Side-chain swaps in an antibody Fv against a DnaJ-like protein

The target is a DnaJ-like protein from Cytophagales, or possibly one domain of it.

Target sequence: MEFEAYLRLKKIDPQTFSTVDPDRYAEWKALFITMHPESFTAQKKFLVNEIRRRYHLKEDVSKPQ

Starting Fv, numbered sequentially along each chain, with heavy and light residues prefixed H: and L: and target residues left unprefixed: VH: QVQLVQSGAEVKKPGSSVKVSCKASGGTFGDDDISWVRQAPGQGLEWMGWIFPSDGVANYAQKFQGRVIITADESSNTAYMELNSLKSEDTAVYYCAKEVYLDDSSSSDYSVLVMEIWGQGTMVTVSS VL: DIVLTQTPLSLPVSLGDQASISCRSSQSLVLSNGNTYLHWYLQKPGQSPKLLIYKVSNRFSGVPDRFSGSGSGTDFTLKISRVEAEDLGVYFCSQTLNGEYTTFGAGTKLELK

This is the structural model for those sequences.
């Protein structure tokens, strides 16, 4: 699984993340390629949600508001 | 339309615990964070923490770390906030709120979190 | 910690008055993308808070155009061009800059003279 596909699965916008927080993006990408995605998630558990809240992937307009 | 309905008022003694429920209806429960905010009588709003119901991961304000437990049950569309070791200073109305992401429809703008939908509040009174 | 300081804490008005409420942040609420993460809520007597304005100046759905927000960086203002009875209550500014936590100002009570 590519790192950007993983980020989208976690509701994280890869473009926003890489633009606003490039150092952390690079650190996470480098770590991600060394392990299984589930292991990465377990290691970053709380931080994945913090990043999701900061750099949220815009949802499809068909979702109810 | 999404609604949040909270459990009823409670009267508690110091040293005890309270668990307030917040049931969501009319929308997707697991996709949005639920925050808990309290308001002491005549005071302002104080954020306590949030939970992402989809994975059950919660984050707490430092003031409440170790005393508050926020949980969610996706099968019943209900979030819970439990506050332990109650003191008289914990007398407050406790709100749950659903956080959503809003933008101004520009493709270059980032979404912003707001507390769009609030429960009706639960009065918790702590007295000896 | 980001601290929001509201002034005044109490704002007595007559119906039809203009009202102006200030919120000052202990640090800039602007991200490198240019967006500013300052919002306004109204809590009417006996009710839960409701969102009024997000990202400084965007009125939430159903909010009348007599409400306007402005400001930049650390200094923000909410204005009501003509106060109506349903506008009475407590106004809170709020910030969501980091996504990790939310903070609120202490509130400004808009009340009749």

All structures and effects on binding described here come from calculation, not experiment.

The first mutant combines H:Asp33Glu in CDR-H1 with H:Phe52Leu in CDR-H2. The aspartate forms salt bridges with Arg52 and Arg53, and the phenylalanine rests against Asn49 and Arg52. The pair is predicted to bind far more weakly, and the Fv cannot be placed reliably on the target. A longer acid may misalign the salt bridges, or leucine may lack the flat surface that suits an arginine.

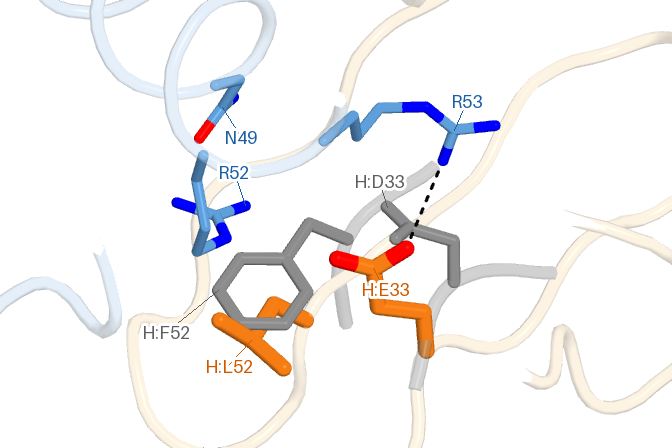
H:Asp33Glu and H:Phe52Leu are shown with Asn49, Arg52 and Arg53, with old side chains in gray, new ones in orange and target residues in blue. Throughout, dashed lines are the polar contacts of just the one model drawn; only those that persist from model to model count as bonds in the text.

Again from the starting design, H:Asp31Ser is paired with H:Tyr101Ile. The aspartate only grazes Lys63, whereas the tyrosine, in CDR-H3, hydrogen-bonds to Arg52 and lies against Arg53 and His56. This mutant ranks far worse and also yields no dependable model of the complex. Losing the well-connected ring is a plausible cause, although removing an acid near a basic surface may contribute.

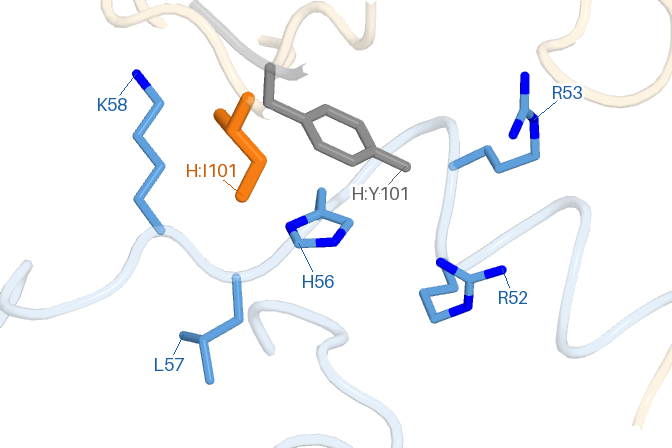
H:Tyr101Ile is shown with Arg52, Arg53, His56, Leu57 and Lys58.

H:Tyr110Val shrinks a CDR-H3 residue that covers Thr16 and Val20, while L:Phe60Ala alters a CDR-L2 residue with no lasting target contact. Predicted binding is essentially unchanged, and the starting design stays. Valine just brushes Thr16 and the alanine touches nothing, which suggests that the tyrosine's packing here adds little.

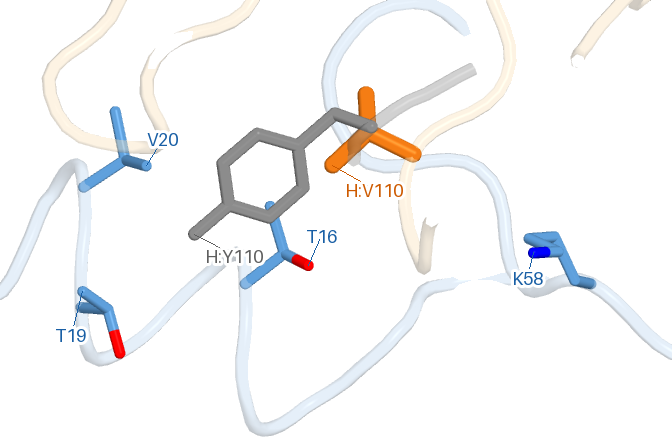
H:Tyr110Val is shown with Thr16, Thr19, Val20 and Lys58.

The next swaps are H:Asp32Gln, at a residue that skims Lys63, and H:Asn59Glu, at a CDR-H2 residue that makes no consistent contact. The calculation favors the pair, which becomes the best design so far. The glutamine has no stable partner, the glutamate lies against Glu50, and L:Asn98 gains packing on Arg54. Two neighboring acids should repel, so the contacts do not readily explain the gain.

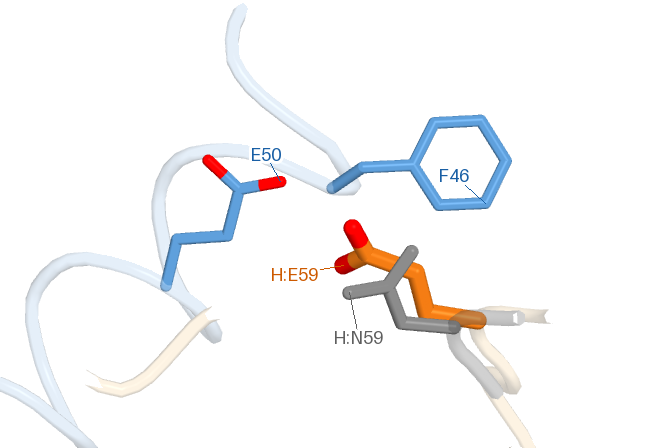
H:Asn59Glu is shown with Phe46 and Glu50.

On this new background, H:Phe52Tyr and H:Tyr101Trp enlarge two rings, the first touching Asn49 and Arg52, the second Arg52, Arg53 and His56. The result is a much poorer predicted binder. H:Tyr52 keeps the old contacts, and H:Trp101 retains its packing but hydrogen-bonds to His56 instead of Arg52. H:Asp33 loses its packing on Arg53, and H:Ser111 its hydrogen bonds to the Arg54 backbone. The added bulk may disturb the fit around the arginines.

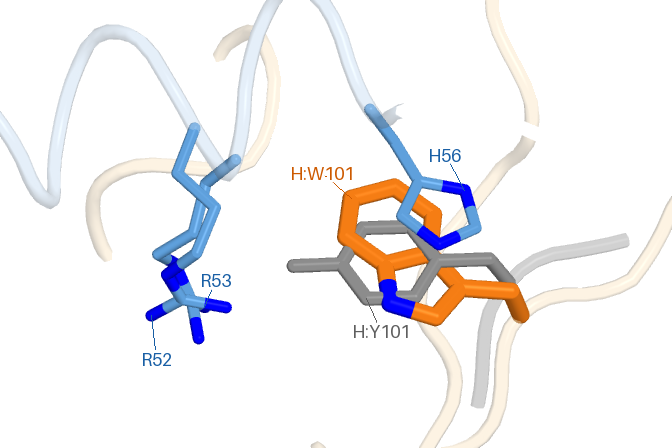
H:Tyr101Trp is shown with Arg52, Arg53 and His56.

H:Tyr101Phe removes the hydroxyl from the residue that hydrogen-bonds to Arg52. It comes with H:Ser105Lys, at a CDR-H3 position in faint contact with Lys58, Glu59 and Val61. The mutant is predicted to bind worse. Phenylalanine still lies on Arg53 and His56 but lacks the hydrogen bond, and the lysine finds no partner. The hydroxyl may matter, though extra positive charge near a basic target could also be costly.

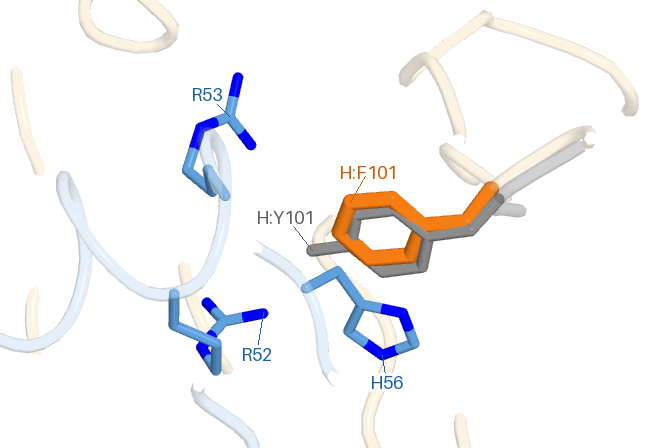
H:Tyr101Phe is shown with Arg52, Arg53 and His56.

H:Ser107Ile changes a CDR-H3 residue whose backbone hydrogen-bonds to Lys58. Its companion, L:Glu100Arg in CDR-L3, reverses a charge that sits against Glu50 and pairs with Arg54. The mutant ranks about level and is not adopted. Isoleucine loses contact, and arginine touches Glu50 without forming a salt bridge, while H:Tyr110 gains packing on Arg54 and H:Ser111 on His56. Relief of repulsion and new packing may offset the lost polar bonds.

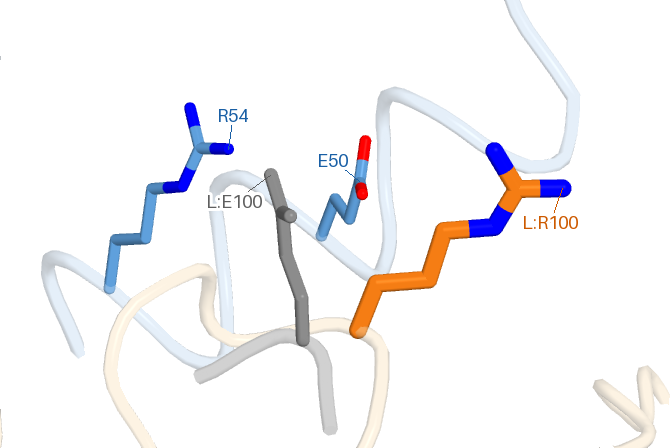
L:Glu100Arg is shown with Glu50 and Arg54.

Farther along CDR-H3 come H:Ser111Asn and H:Leu113Val. The serine hydrogen-bonds to the backbone of Arg53, Arg54 and His56, and the leucine leans on Arg53. The calculation strongly disfavors this pair. Asparagine touches His56 but keeps only the main-chain bond to Arg54, and valine scarcely reaches Arg53. The Fv shifts, bringing H:Tyr101 to Val61 and Ser62 but breaking the salt bridge between L:Glu100 and Arg54. A small hydroxyl probably fits against the target backbone better than an amide, and leucine's reach may help enclose Arg53.

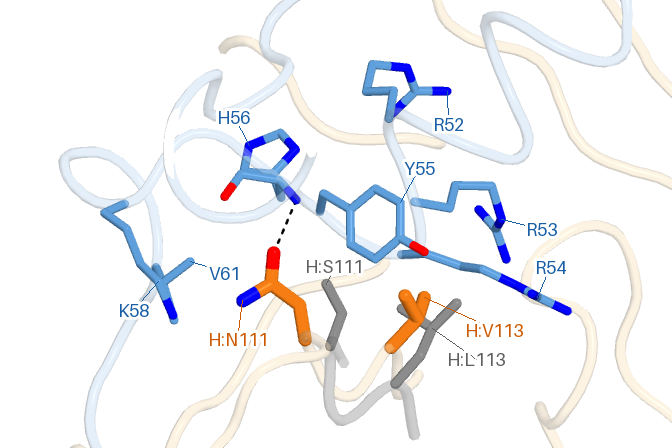
H:Ser111Asn and H:Leu113Val are shown with the target stretch from Arg52 to His56, along with Lys58 and Val61.

H:Ser107Asp revisits the serine bonded through its backbone to Lys58, alongside L:Ser32Arg at a CDR-L1 position with no regular target contact. Predicted binding hardly moves, so neither swap is kept. The aspartate has no lasting contact, and the arginine only brushes Val20. The bond to Lys58 again appears dispensable.

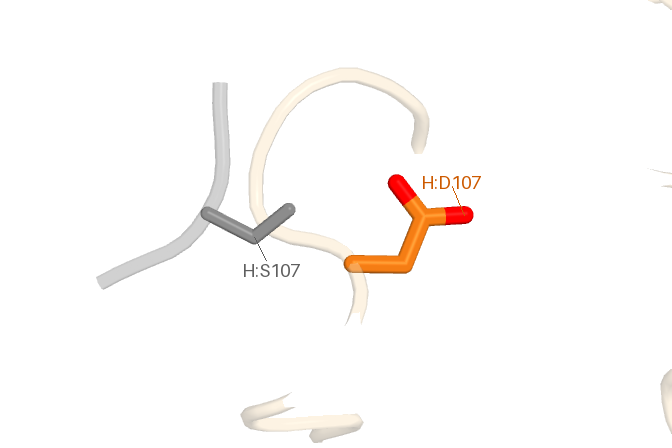
H:Ser107Asp is shown with the old binder laid onto the new pose, and no target residue is near enough to be drawn.

In the best design so far, H:Asp31 lies against Lys11 and forms a salt bridge with it. H:Asp31Leu is now combined with H:Ser107Lys, another swap at the Lys58 contact. This mutant ranks worse. Leucine still touches Lys11 but cannot pair with its charge, the backbone of H:Lys107 bonds to Thr16, and H:Val57 gains packing on Lys45. Since H:Ser107 has tolerated other swaps, the lost salt bridge is the likelier cause.

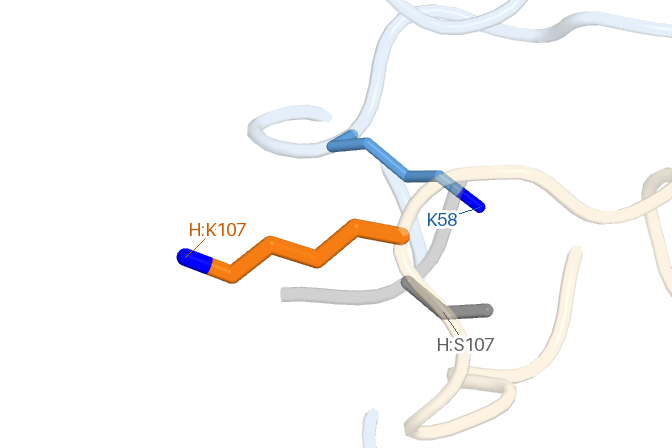
H:Ser107Lys is shown with Lys58.

H:Tyr101Thr and H:Tyr110Phe alter two tyrosines, one engaging Arg52, Arg53 and His56, the other now resting on Val20 and Tyr55. Together they are predicted to bind more weakly. Phenylalanine keeps its predecessor's contacts and adds Arg54, but threonine retains only a glancing touch on His56. This points to H:Thr101, whose short side chain cannot cover the same surface despite carrying a hydroxyl.

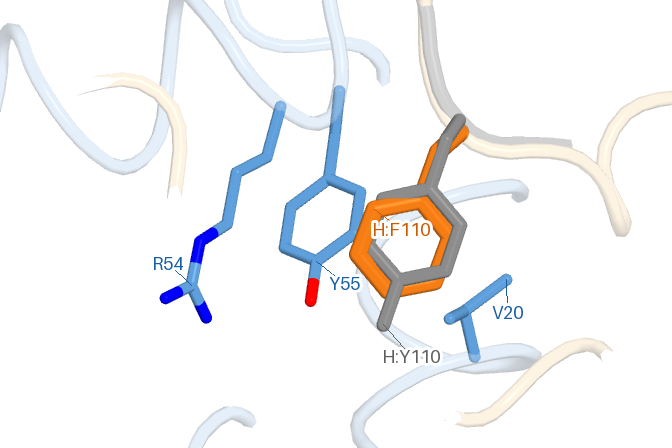
H:Tyr110Phe is shown with Val20, Arg54 and Tyr55.

H:Asp55Gly removes a CDR-H2 side chain that hydrogen-bonds to Asn49, and H:Tyr110Trp enlarges the ring on Val20 and Tyr55. The mutant is disfavored by the calculation. Glycine makes no steady contact, and tryptophan exchanges Val20 for Arg54 while keeping Tyr55. Losing the acid and loosening the loop with glycine could explain the decline, but the larger ring may share responsibility.

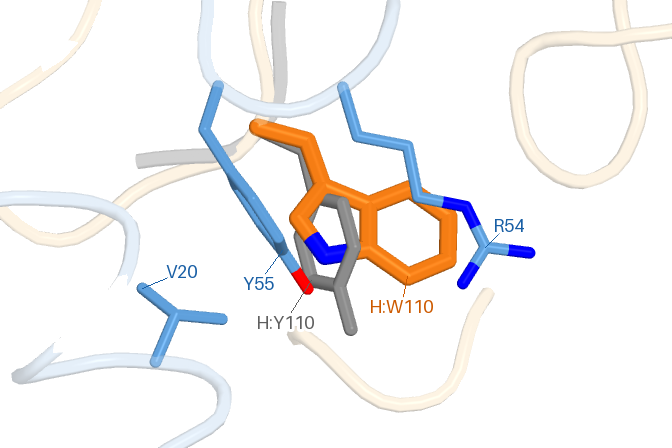
H:Tyr110Trp is shown with Val20, Arg54 and Tyr55.

Within CDR-H2, H:Trp50Tyr trims a ring that lies on Asn49 and Arg53, while H:Glu59Asn returns the acid beside Glu50 to its original identity. This mutant is predicted to bind more tightly and becomes the best design so far. Tyrosine keeps both contacts, and asparagine nestles against Phe46 and Asn49, hydrogen-bonding to the backbone of the former and to the latter. H:Val57 gains packing on Lys45 and a backbone bond to Asn49, H:Asp55 trades Asn49 for a salt bridge with Lys10, and H:Tyr101 loses its bond to Arg52. Asparagine made no such contacts in the starting design, so the smaller ring may let the loop settle closer, helped by the removal of repulsion.

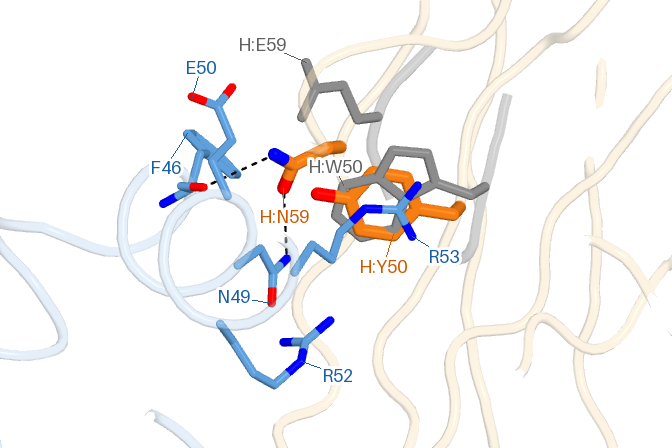
H:Trp50Tyr and H:Glu59Asn are shown with Phe46, Asn49, Glu50, Arg52 and Arg53.

H:Tyr50Trp next restores the larger ring against Asn49 and Arg53, together with H:Tyr110Pro at the contact with Val20 and Tyr55. The result is a poorer predicted binder. Tryptophan touches the same residues, and proline keeps both of its predecessor's partners and adds Thr16. However, the recent gains at H:Asp55 and H:Val57 vanish as the older hydrogen bonds to Asn49 and Arg52 return. This supports a role for H:Tyr50 in seating CDR-H2, although proline may also strain CDR-H3.

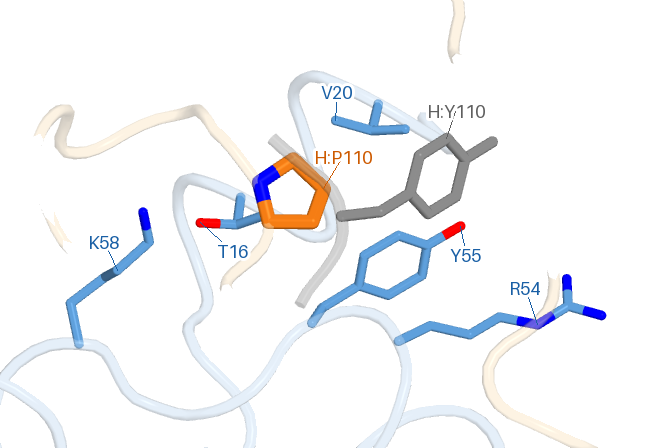
H:Tyr110Pro is shown with Thr16, Val20, Arg54, Tyr55 and Lys58.

H:Asp31Phe replaces the salt-bridge partner of Lys11, and H:Ser107Asn changes a residue that now only skims Thr16 and Lys58. The pair ranks far worse. Phenylalanine lies against Lys11 with no charge to offer, and the asparagine has no regular partner. The Fv moves, so that H:Tyr101 gains contacts with Arg52, Val61 and Ser62 while H:Asn59 loses its hydrogen bonds. As with leucine, hydrophobic packing seems a poor substitute for the acid of H:Asp31.

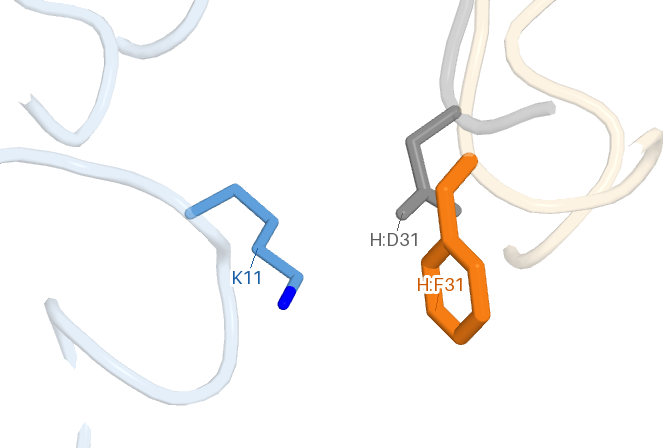
H:Asp31Phe is shown with Lys11.

H:Asn59Phe removes the amide bonded to Phe46 and Asn49, and H:Tyr101Val removes the ring on Arg53 and His56. This combination is predicted to bind worse. Phenylalanine merely grazes Glu50, and valine touches His56 and Val61 but not Arg53. Nearby, H:Tyr50 leaves Asn49, and H:Asp55 switches from Lys10 back to Asn49. Either the disrupted CDR-H2 network or the reduced cover on Arg53 could account for the loss.

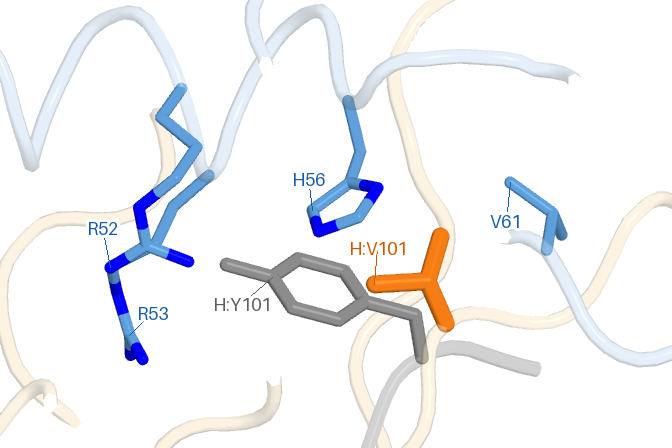
H:Tyr101Val is shown with Arg52, Arg53, His56 and Val61.

H:Phe52Trp enlarges a ring that currently touches only Arg52, while H:Asp109Glu lengthens a CDR-H3 acid in slight contact with Thr16 and Arg54. The mutant is a better predicted binder, and both swaps are carried forward. Tryptophan spans Lys10, Lys11 and Arg52, whereas glutamate only brushes Thr16 and Lys58. The Fv shifts, with H:Tyr101 and H:Asp103 forming main-chain bonds to Ser62, and H:Ser111 exchanging its Arg54 bonds for packing on Val61. The broad indole suits long basic side chains and is the likelier source of the gain, though neither swap is tested alone.

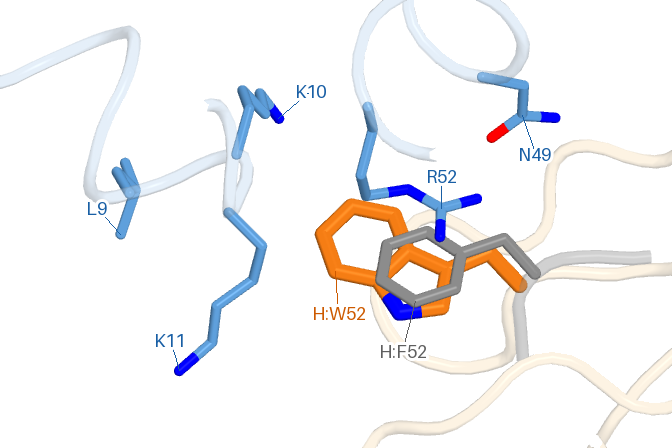
H:Phe52Trp is shown with Leu9, Lys10, Lys11, Asn49 and Arg52.

H:Ser106Glu adds an acid at a CDR-H3 position without a regular partner, and H:Glu109Ser removes the one that skims Thr16 and Lys58. The mutant ranks worse. Neither new residue holds a contact, but the salt bridge between H:Asp31 and Lys11 disappears. The effect may be indirect, since the local contacts do not explain it.

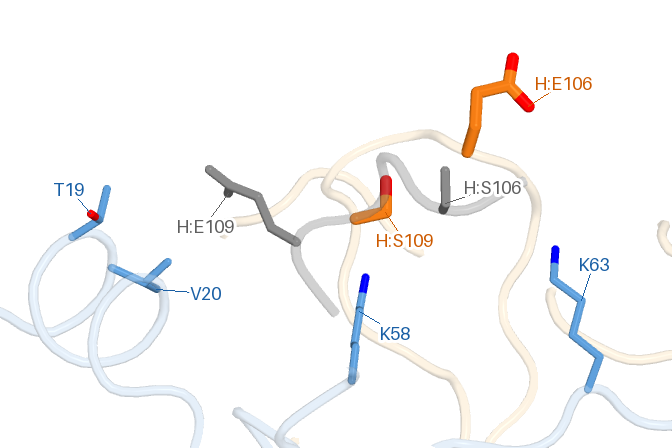
H:Glu109Ser and H:Ser106Glu are shown with Thr19, Val20, Lys58 and Lys63.

The best design overall carries H:Asp32Gln, H:Trp50Tyr, H:Phe52Trp and H:Asp109Glu. It is predicted to bind far better than the starting Fv, and its interface is modelled with confidence.

Its sequence is: VH: QVQLVQSGAEVKKPGSSVKVSCKASGGTFGDQDISWVRQAPGQGLEWMGYIWPSDGVANYAQKFQGRVIITADESSNTAYMELNSLKSEDTAVYYCAKEVYLDDSSSSEYSVLVMEIWGQGTMVTVSS VL: DIVLTQTPLSLPVSLGDQASISCRSSQSLVLSNGNTYLHWYLQKPGQSPKLLIYKVSNRFSGVPDRFSGSGSGTDFTLKISRVEAEDLGVYFCSQTLNGEYTTFGAGTKLELK

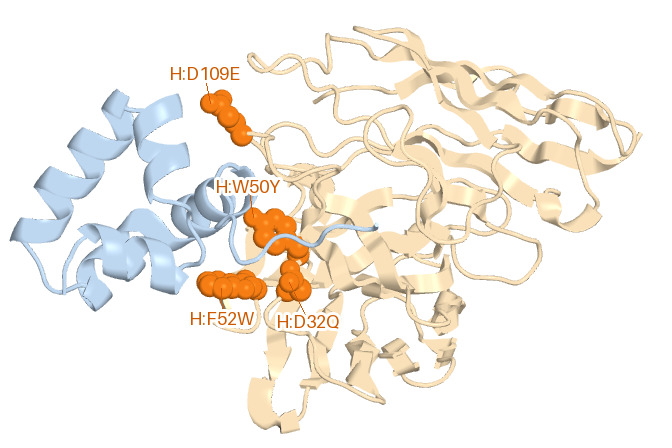
The whole final complex is shown with the target in pale blue, the binder in pale orange and the side chains that differ from the start as orange spheres.

For this target, the predictions favor acids and aromatic rings arranged around its basic side chains. H:Asp33 pairs with Arg52 and Arg53, H:Glu99 with Arg53, H:Asp31 with Lys11 and H:Asp55 with Lys10. H:Tyr50, H:Tyr101 and H:Leu113 enclose Arg53, while H:Trp52 covers Arg52 and both lysines. H:Asn59 supplies a neutral amide for Phe46 and Asn49, next to the packing of H:Val57. Backbone hydrogen bonds from CDR-H3 to Ser62 and from CDR-L3 to Arg53 and Arg54 complete the site.

Because swaps come in pairs, preferences at single positions remain inferences. The calculation disfavors every mutant that replaces H:Tyr101 or H:Asp31, as well as those that lengthen H:Asp33, strip H:Asp55, or enlarge H:Ser111 while shortening H:Leu113. H:Ser107 and H:Tyr110 tolerate some swaps, but no mutant that changes them is predicted to bind better. The predictions thus favor preserving the charge pairs and matching each ring to its site, and give little reason to add bulk or charge where no target partner is in reach.